The binder covers a helical surface of heme oxygenase from Corynebacterium, where acidic and basic side chains lie among hydrophobic ones. It is a nanobody, numbered sequentially along its chain, with binding loops CDR1, CDR2 and CDR3. All structures and binding effects here are computed, not measured.

Target: MSAPIVERPTTPLSQLLREGTMAAHQDAEESDFMAQLLDGHLNTRAAHLLTGQLGFVYEALEDAMRAVADSPAVATIYDPNLERVPALRSDLENMLGAEWESHVTMLPATARYVARLRGLAEQGDALRLIAHHYVRYLGDISGGQVIRKRLHGLYGISMDHLLFYDFAAIGKIPPYRTNYRKSLDALPLDHASQQVLVEEAKKAFAFNSAVFAELQASISTK

Starting binder: EVQLLESGGGLVQPGGSLRLSCAASGRTFSLIRMAWFRQAPGKERELVSEIYMRGGANYADSVKGRFTISRDNSKNTLYLQMNSLKPEDTAVYYCNAASILNPDGPDYWGQGTLVTVSS

Folding the sequences together gives this model.
Amino acid sequence: MSAPIVERPTTPLSQLLREGTMAAHQDAEESDFMAQLLDGHLNTRAAHLLTGQLGFVYEALEDAMRAVADSPAVATIYDPNLERVPALRSDLENMLGAEWESHVTMLPATARYVARLRGLAEQGDALRLIAHHYVRYLGDISGGQVIRKRLHGLYGISMDHLLFYDFAAIGKIPPYRTNYRKSLDALPLDHASQQVLVEEAKKAFAFNSAVFAELQASISTK
Amino acid sequence: EVQLLESGGGLVQPGGSLRLSCAASGRTFSLIRMAWFRQAPGKERELVSEIYMRGGANYADSVKGRFTISRDNSKNTLYLQMNSLKPEDTAVYYCNAASILNPDGPDYWGQGTLVTVSS
């Protein structure tokens, strides 16, 4: 009997991520909070509340990515020009004043999201952290310009107070996305490891959905 | 994958009306923002109008009061009612759909439908 030919999986990871997360992505996008915000049915306070939660999430995510930055896999996608914490702090100070930290409160869903990110960092779980990096940053660079212009037009928030959505430092977005996908596809992962990453990306979307649901609930009771 | 198919273009006299449609088919994906763009010969593609999930809309200044965008979320279909058409409205009109959380960008684009307003 001839020896079997053993080959690495040929389906690109970027395709597996896109296909495997489609439903979870749709659930996050269909949130009442985001739909109302972008339709003009909310107000600047709702935008401030969202920005406050993003502050907590990105602090945890960026700390986590730095904790695993020595991983060869993380090195292929890690980019300080994507990082959002300085922009978020500037936006929050501009929106809420110098004492902005006393005006932001971590929602329970946000606390669970932060705990997931920090737990993965403690475990050194670079693979699962790449999934969270993919869900947040590639989503941000794709949708952020639309959100920025819409919030400015609807609620009069200065463009200079929406720096979270400004990715000028990475240059042109379409080639950046293409290069990011190529880096994902070049990761030397077997099929089982690819599925671990896809399943964590689904969880990442679910964490974001839960934050949006709790933001919606907080507006309805206040 | 989402596929966008425009229809309703054609030749019309100045002052006339057309109704464009764009059907989104394939996997039912949230299309939180849908839009019409147009490109006249020798010009850059420009935004004509956009509409969000629950009907919030925006219009280019050149079409305000003449064009009305609408969407039917149950059918994933986008419409543009174009009234009081002018020769300057002559262009290929493109349907565009975007999600705000799509890591894979880019936007989804239709093939376009030609609108000709002849004087």

Each trial mutates the reference, meaning the best design so far.

Q: Is predicted binding enhanced by L to F at position 31, in CDR1?

A: Yes, enhanced, and this becomes the reference. L31 has no steady contact, and F31 only grazes target E29. The benefit may be indirect, since the binder's neighboring S30 and I32 gain backbone hydrogen bonds to target E30 and E29, respectively.

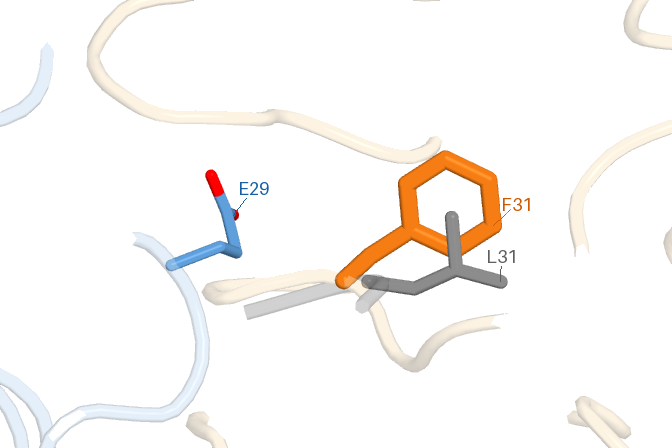
L to F at position 31 beside target E29, with the old side chain gray, the new one orange and the target's residues blue. Here and below, any dashes link polar atoms that lie close in one sampled model; a bond that most other predictions lack is treated as absent in the text.

Q: What does N to D at position 102, in CDR3, do to target engagement?

A: Probably stronger engagement, so the mutation is kept. Both residues rest against target H25, although aspartate loses a backbone hydrogen bond to target S142. Binder L101 gains packing with target R136 and N208, and binder R33 with target V146. A similarly sized but charged side chain may seat the loop better.

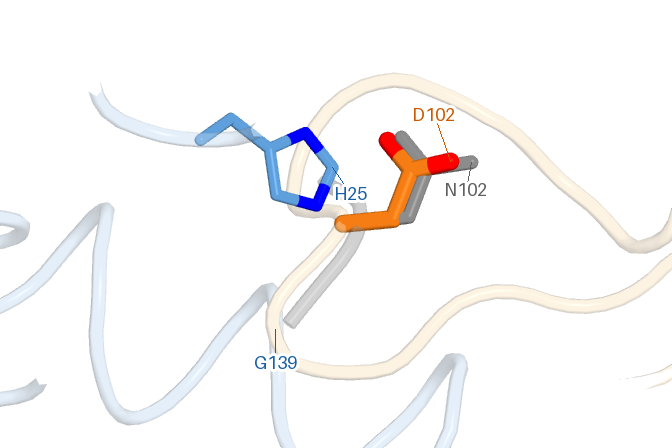
N to D at position 102, with target H25 and G139.

Q: Do T to I at position 28 and N to L at position 58 leave predicted binding unchanged?

A: No, it goes down, and the reference stays. In CDR1, T28 brushes target M22 and Q26, whereas I28 has no steady partner. In CDR2, L58 skims target R150 just as N58 does. The added hydrophobic surface finds nothing to bury against, and binder R27 loses its salt bridge to target E29.

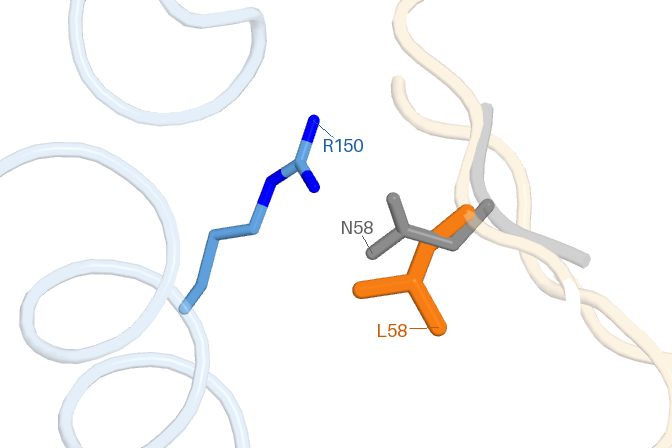
N to L at position 58, with target R150.

Q: My colleague expects poorer binding from F to V at position 29 with D to R at position 104. Do the predictions agree?

A: Yes, and the pair is dropped. In CDR1, F29 lies against target M22, H25, Q26 and E29, contacts the smaller valine loses. In CDR3, R104 trades a backbone hydrogen bond to target R181 for a hydrogen bond to H25, and puts positive charge beside target R18. Either mutation could be responsible.

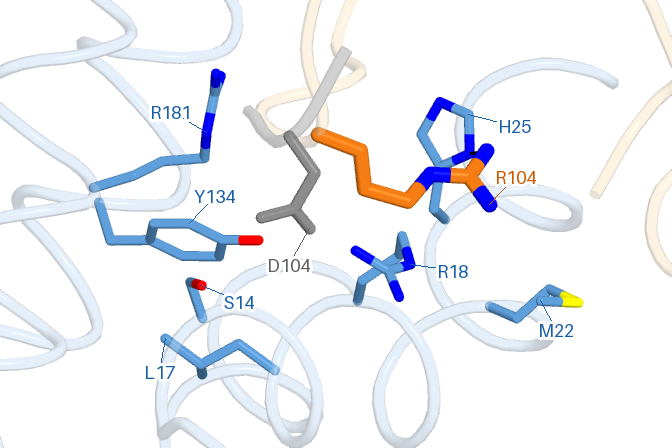
D to R at position 104, with target R18, H25 and R181.

Q: Does L to V at position 101, in CDR3, enhance modelled binding?

A: No, it is greatly diminished, so leucine stays. L101 reaches target R136, N208 and F212, and its backbone hydrogen-bonds to H25. Valine loses these and settles against target H25, A28, E29 and F205. Its short, branched side chain may fit the pocket poorly.

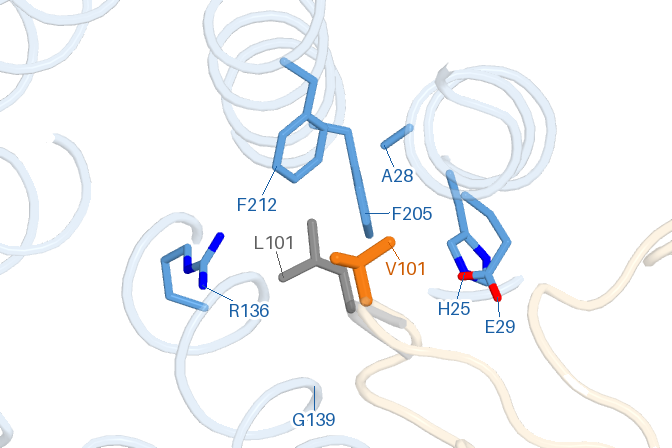
L to V at position 101, with target H25, A28, E29 and F205.

Q: What follows for engagement from L to Y at position 101?

A: Probably weaker engagement, leaving the reference in place. Tyrosine keeps the bond to target H25 and the packing with F212, and adds A28, but gives up R136 and N208. Its hydroxyl finds no evident partner, which could be costly in a hydrophobic pocket.

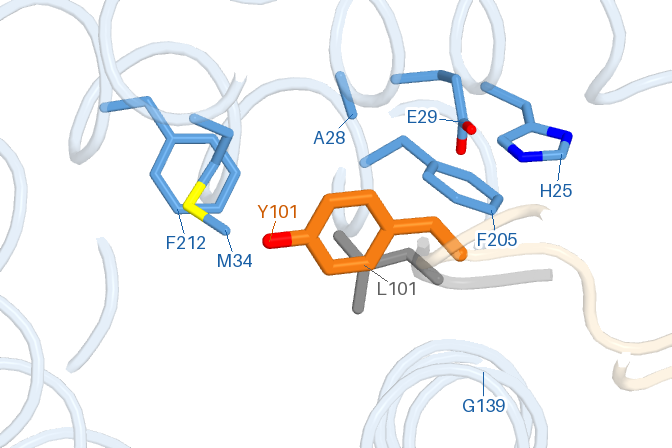
L to Y at position 101, with target H25, A28 and F212.

Q: Is predicted binding unchanged by E to Y at position 50 with D to E at position 102?

A: No, it falls sharply, and neither is kept. In the reference, E50 of CDR2 lightly touches target R150 and D102 sits against target H25. Both replacements are larger, but the variant cannot be placed reliably on the target, so contacts cannot explain the loss.

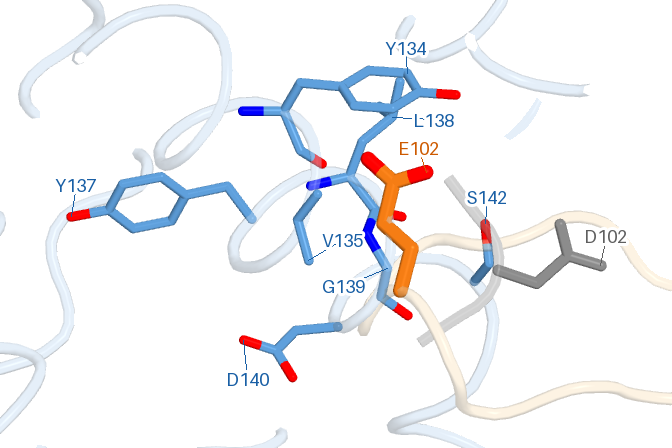
D to E at position 102, laid onto the earlier design's pose, with target Y134, L138, G139 and S142.

Q: Would R to V at position 27, in CDR1, bind more poorly, as my colleague suspects?

A: Yes, by prediction, so arginine remains. R27 forms a salt bridge with target E29, while the short, uncharged valine has no lasting contact. Binder T28 picks up target M22 and Q26, apparently too little to replace the charge pair.

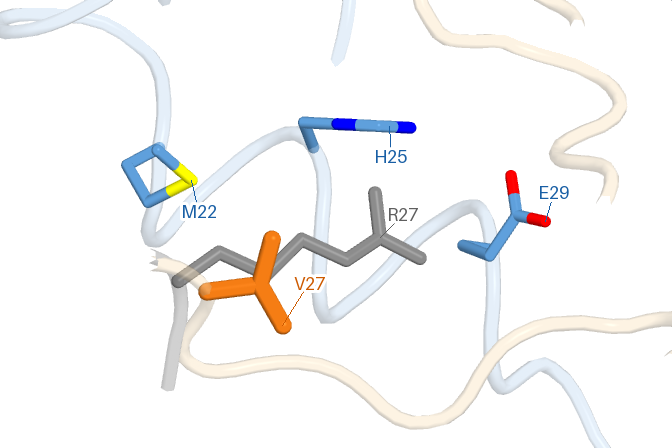
R to V at position 27, with target M22, H25 and E29.

Q: Is computed binding enhanced by M to H at position 53 with D to F at position 102?

A: No, it is much diminished, and both are discarded. In CDR2, flexible M53 lies along target E29, E30 and A35, whereas histidine only grazes D39. F102 still meets target H25, but replaces a small acid with a bulky ring. Binder R27 and F29 also lose target E29, suggesting a wider disturbance.

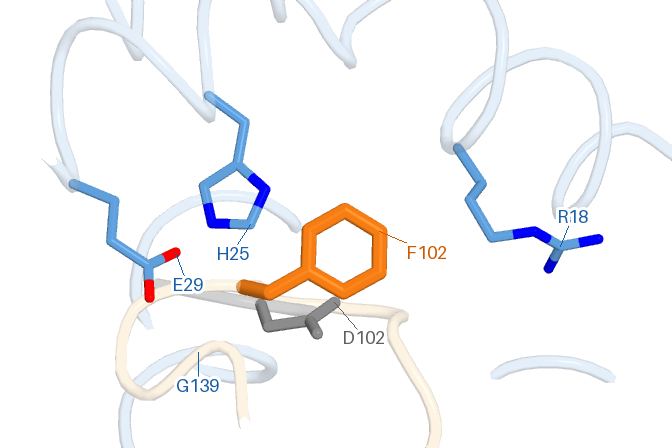
D to F at position 102, with target R18, H25, E29 and G139.

Q: Predict the consequence of N to E at position 58 with L to S at position 101.

A: Probably weaker engagement, so the reference holds. E58 turns a glancing contact with target R150 into a salt bridge. S101 hydrogen-bonds to target H25 but loses leucine's packing with R136, N208 and F212. The vacated pocket plausibly costs more than the new polar bonds repay.

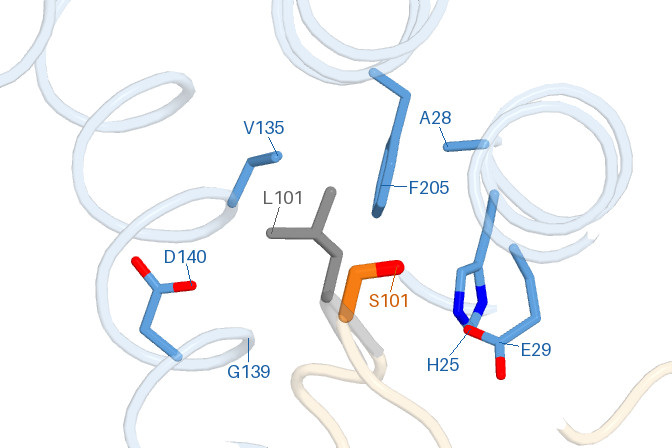
L to S at position 101, with target H25, A28 and F205.

Q: Do I to V at position 32 and D to N at position 102 leave modelled binding unchanged?

A: No, it goes down, and neither carries forward. In CDR1, the shorter V32 keeps target E29 but no longer reaches L38. N102 regains its backbone bond to target S142, while the packing that binder R33 and L101 gained with aspartate disappears. This mirrors the second trial, though valine may contribute.

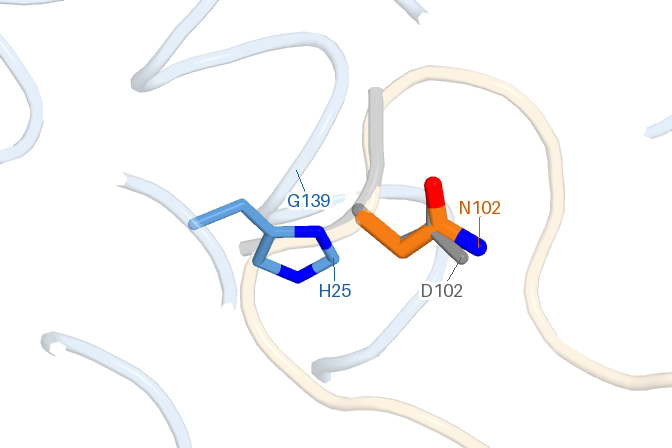
D to N at position 102, with target H25 and G139.

Q: My colleague thinks L to F at position 101 with P to G at position 106 binds more poorly. Is that the prediction?

A: No, it is predicted to bind more strongly and becomes the reference. F101 keeps target H25 and F212, exchanges R136 and N208 for A28 and M34, and forms a backbone-to-backbone hydrogen bond with G139. Farther along CDR3, glycine gives up proline's contact with target R177. The ring may fill the pocket better, or glycine may relax the loop; the trial cannot separate them.

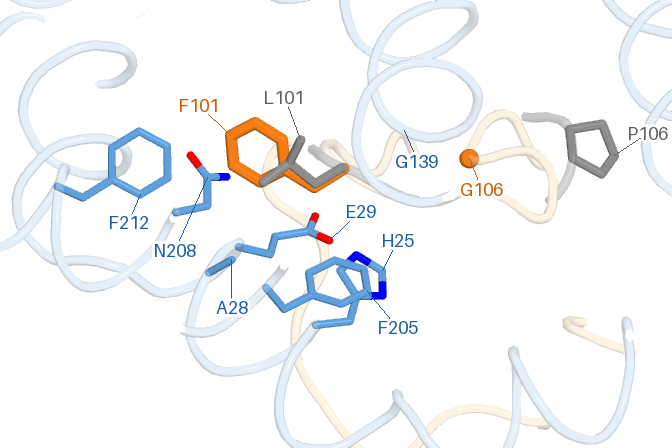
L to F at position 101 and P to G at position 106, with target H25, A28, G139 and F212.

Q: Is predicted binding enhanced by R to A at position 54 with I to D at position 100?

A: No, it is greatly diminished, and both are set aside. In CDR2, A54 still touches target D39 but loses arginine's salt bridge to D32. In CDR3, D100 keeps its backbone bonds but loses isoleucine's packing with target M34, G143 and I147. An acid seems ill suited to this nonpolar patch beside target E29, though either mutation could dominate.

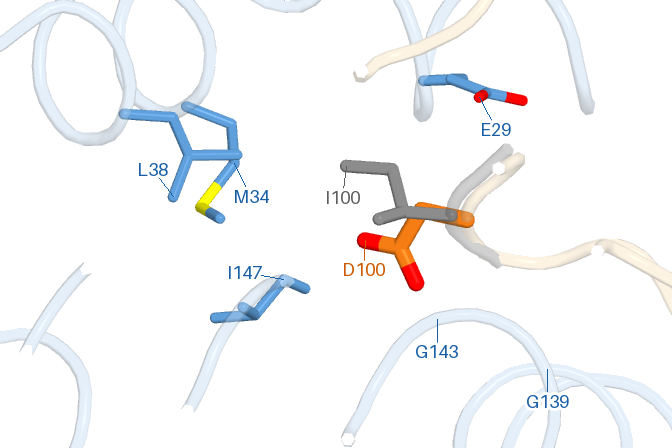
I to D at position 100, with target E29, M34, G143 and I147.

Q: How should engagement respond to Y to H at position 52 with F to W at position 101?

A: Probably far weaker engagement, so the reference stands. In CDR2, H52 retains tyrosine's contacts with target L38, D39 and R150, adding a hydrogen bond to R150. W101 occupies the pocket but loses the backbone bonds to target H25 and G139. Its larger ring may displace the loop, although histidine could share the blame.

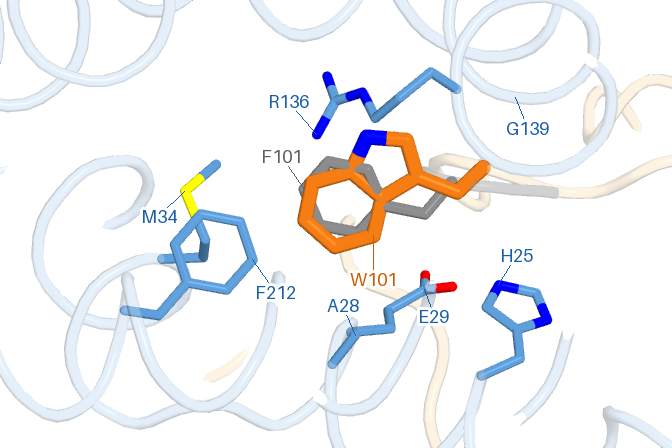
F to W at position 101, with target H25, M34, G139 and F212.

Q: Does S to T at position 30, in CDR1, leave predicted binding unchanged?

A: Yes, essentially, and serine stays. Its backbone hydrogen bond to target E30 gives way to threonine's light contact with E29 and E30, suggesting that this bond matters little.

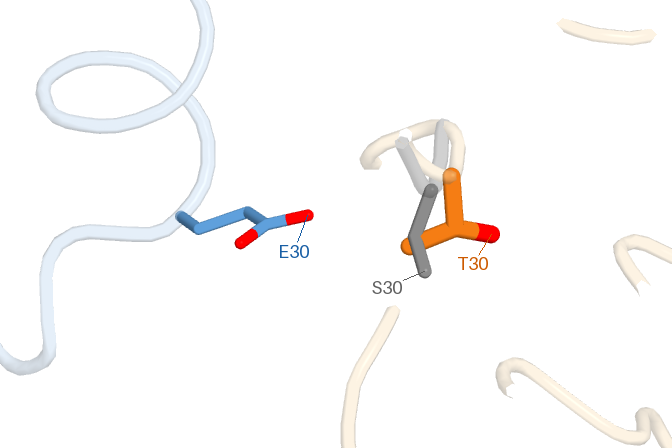
S to T at position 30, with target E30.

Q: Is my colleague justified in expecting poorer binding from F to T at position 29 with R to L at position 33?

A: Yes, predicted binding drops, and both CDR1 mutations are rejected. T29 hydrogen-bonds to target Q26 but loses the ring's contact with H25 and E29. L33 only brushes target V146, against which arginine packs. Reduced contact at either position could explain the decline.

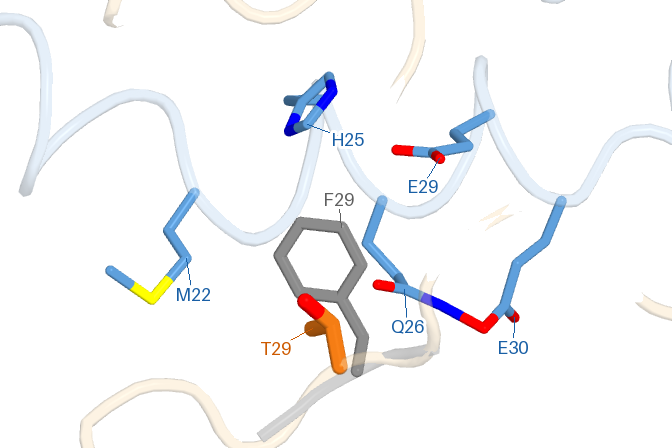
F to T at position 29, with target H25, Q26 and E29.

The best design carries F31, D102, F101 and G106. It is predicted to bind far better than the starting binder, with a confidently modelled interface.

Final binder: EVQLLESGGGLVQPGGSLRLSCAASGRTFSFIRMAWFRQAPGKERELVSEIYMRGGANYADSVKGRFTISRDNSKNTLYLQMNSLKPEDTAVYYCNAASIFDPDGGDYWGQGTLVTVSS

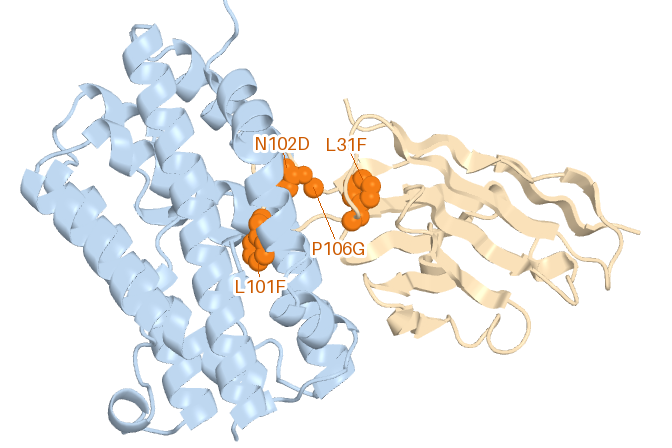
The final complex, with the target pale blue, the binder pale orange and side chains that differ from the start as orange spheres.

For this target, the predictions favor hydrophobic side chains in CDR3: isoleucine at position 100 against target M34 and I147, and phenylalanine at 101, tested alongside glycine at 106, against target A28, M34 and F212. They prefer aspartate at 102, beside target H25, and phenylalanine at 31, whose benefit seems indirect.

Around this core, the modelled interface pairs binder R27 with target E29, R54 with target D32, and D104 with target R18. Binder F29, I32, Y52 and M53 supply packing, while the CDR2 backbone hydrogen-bonds to target D39. Much of the evidence for these positions comes from paired mutations.

The predictions discourage removing R27's charge or placing valine or tyrosine at 101. Less certainly, they disfavor serine or tryptophan there, larger residues at 102, smaller ones at 29, and trading nonpolar packing for an extra polar bond.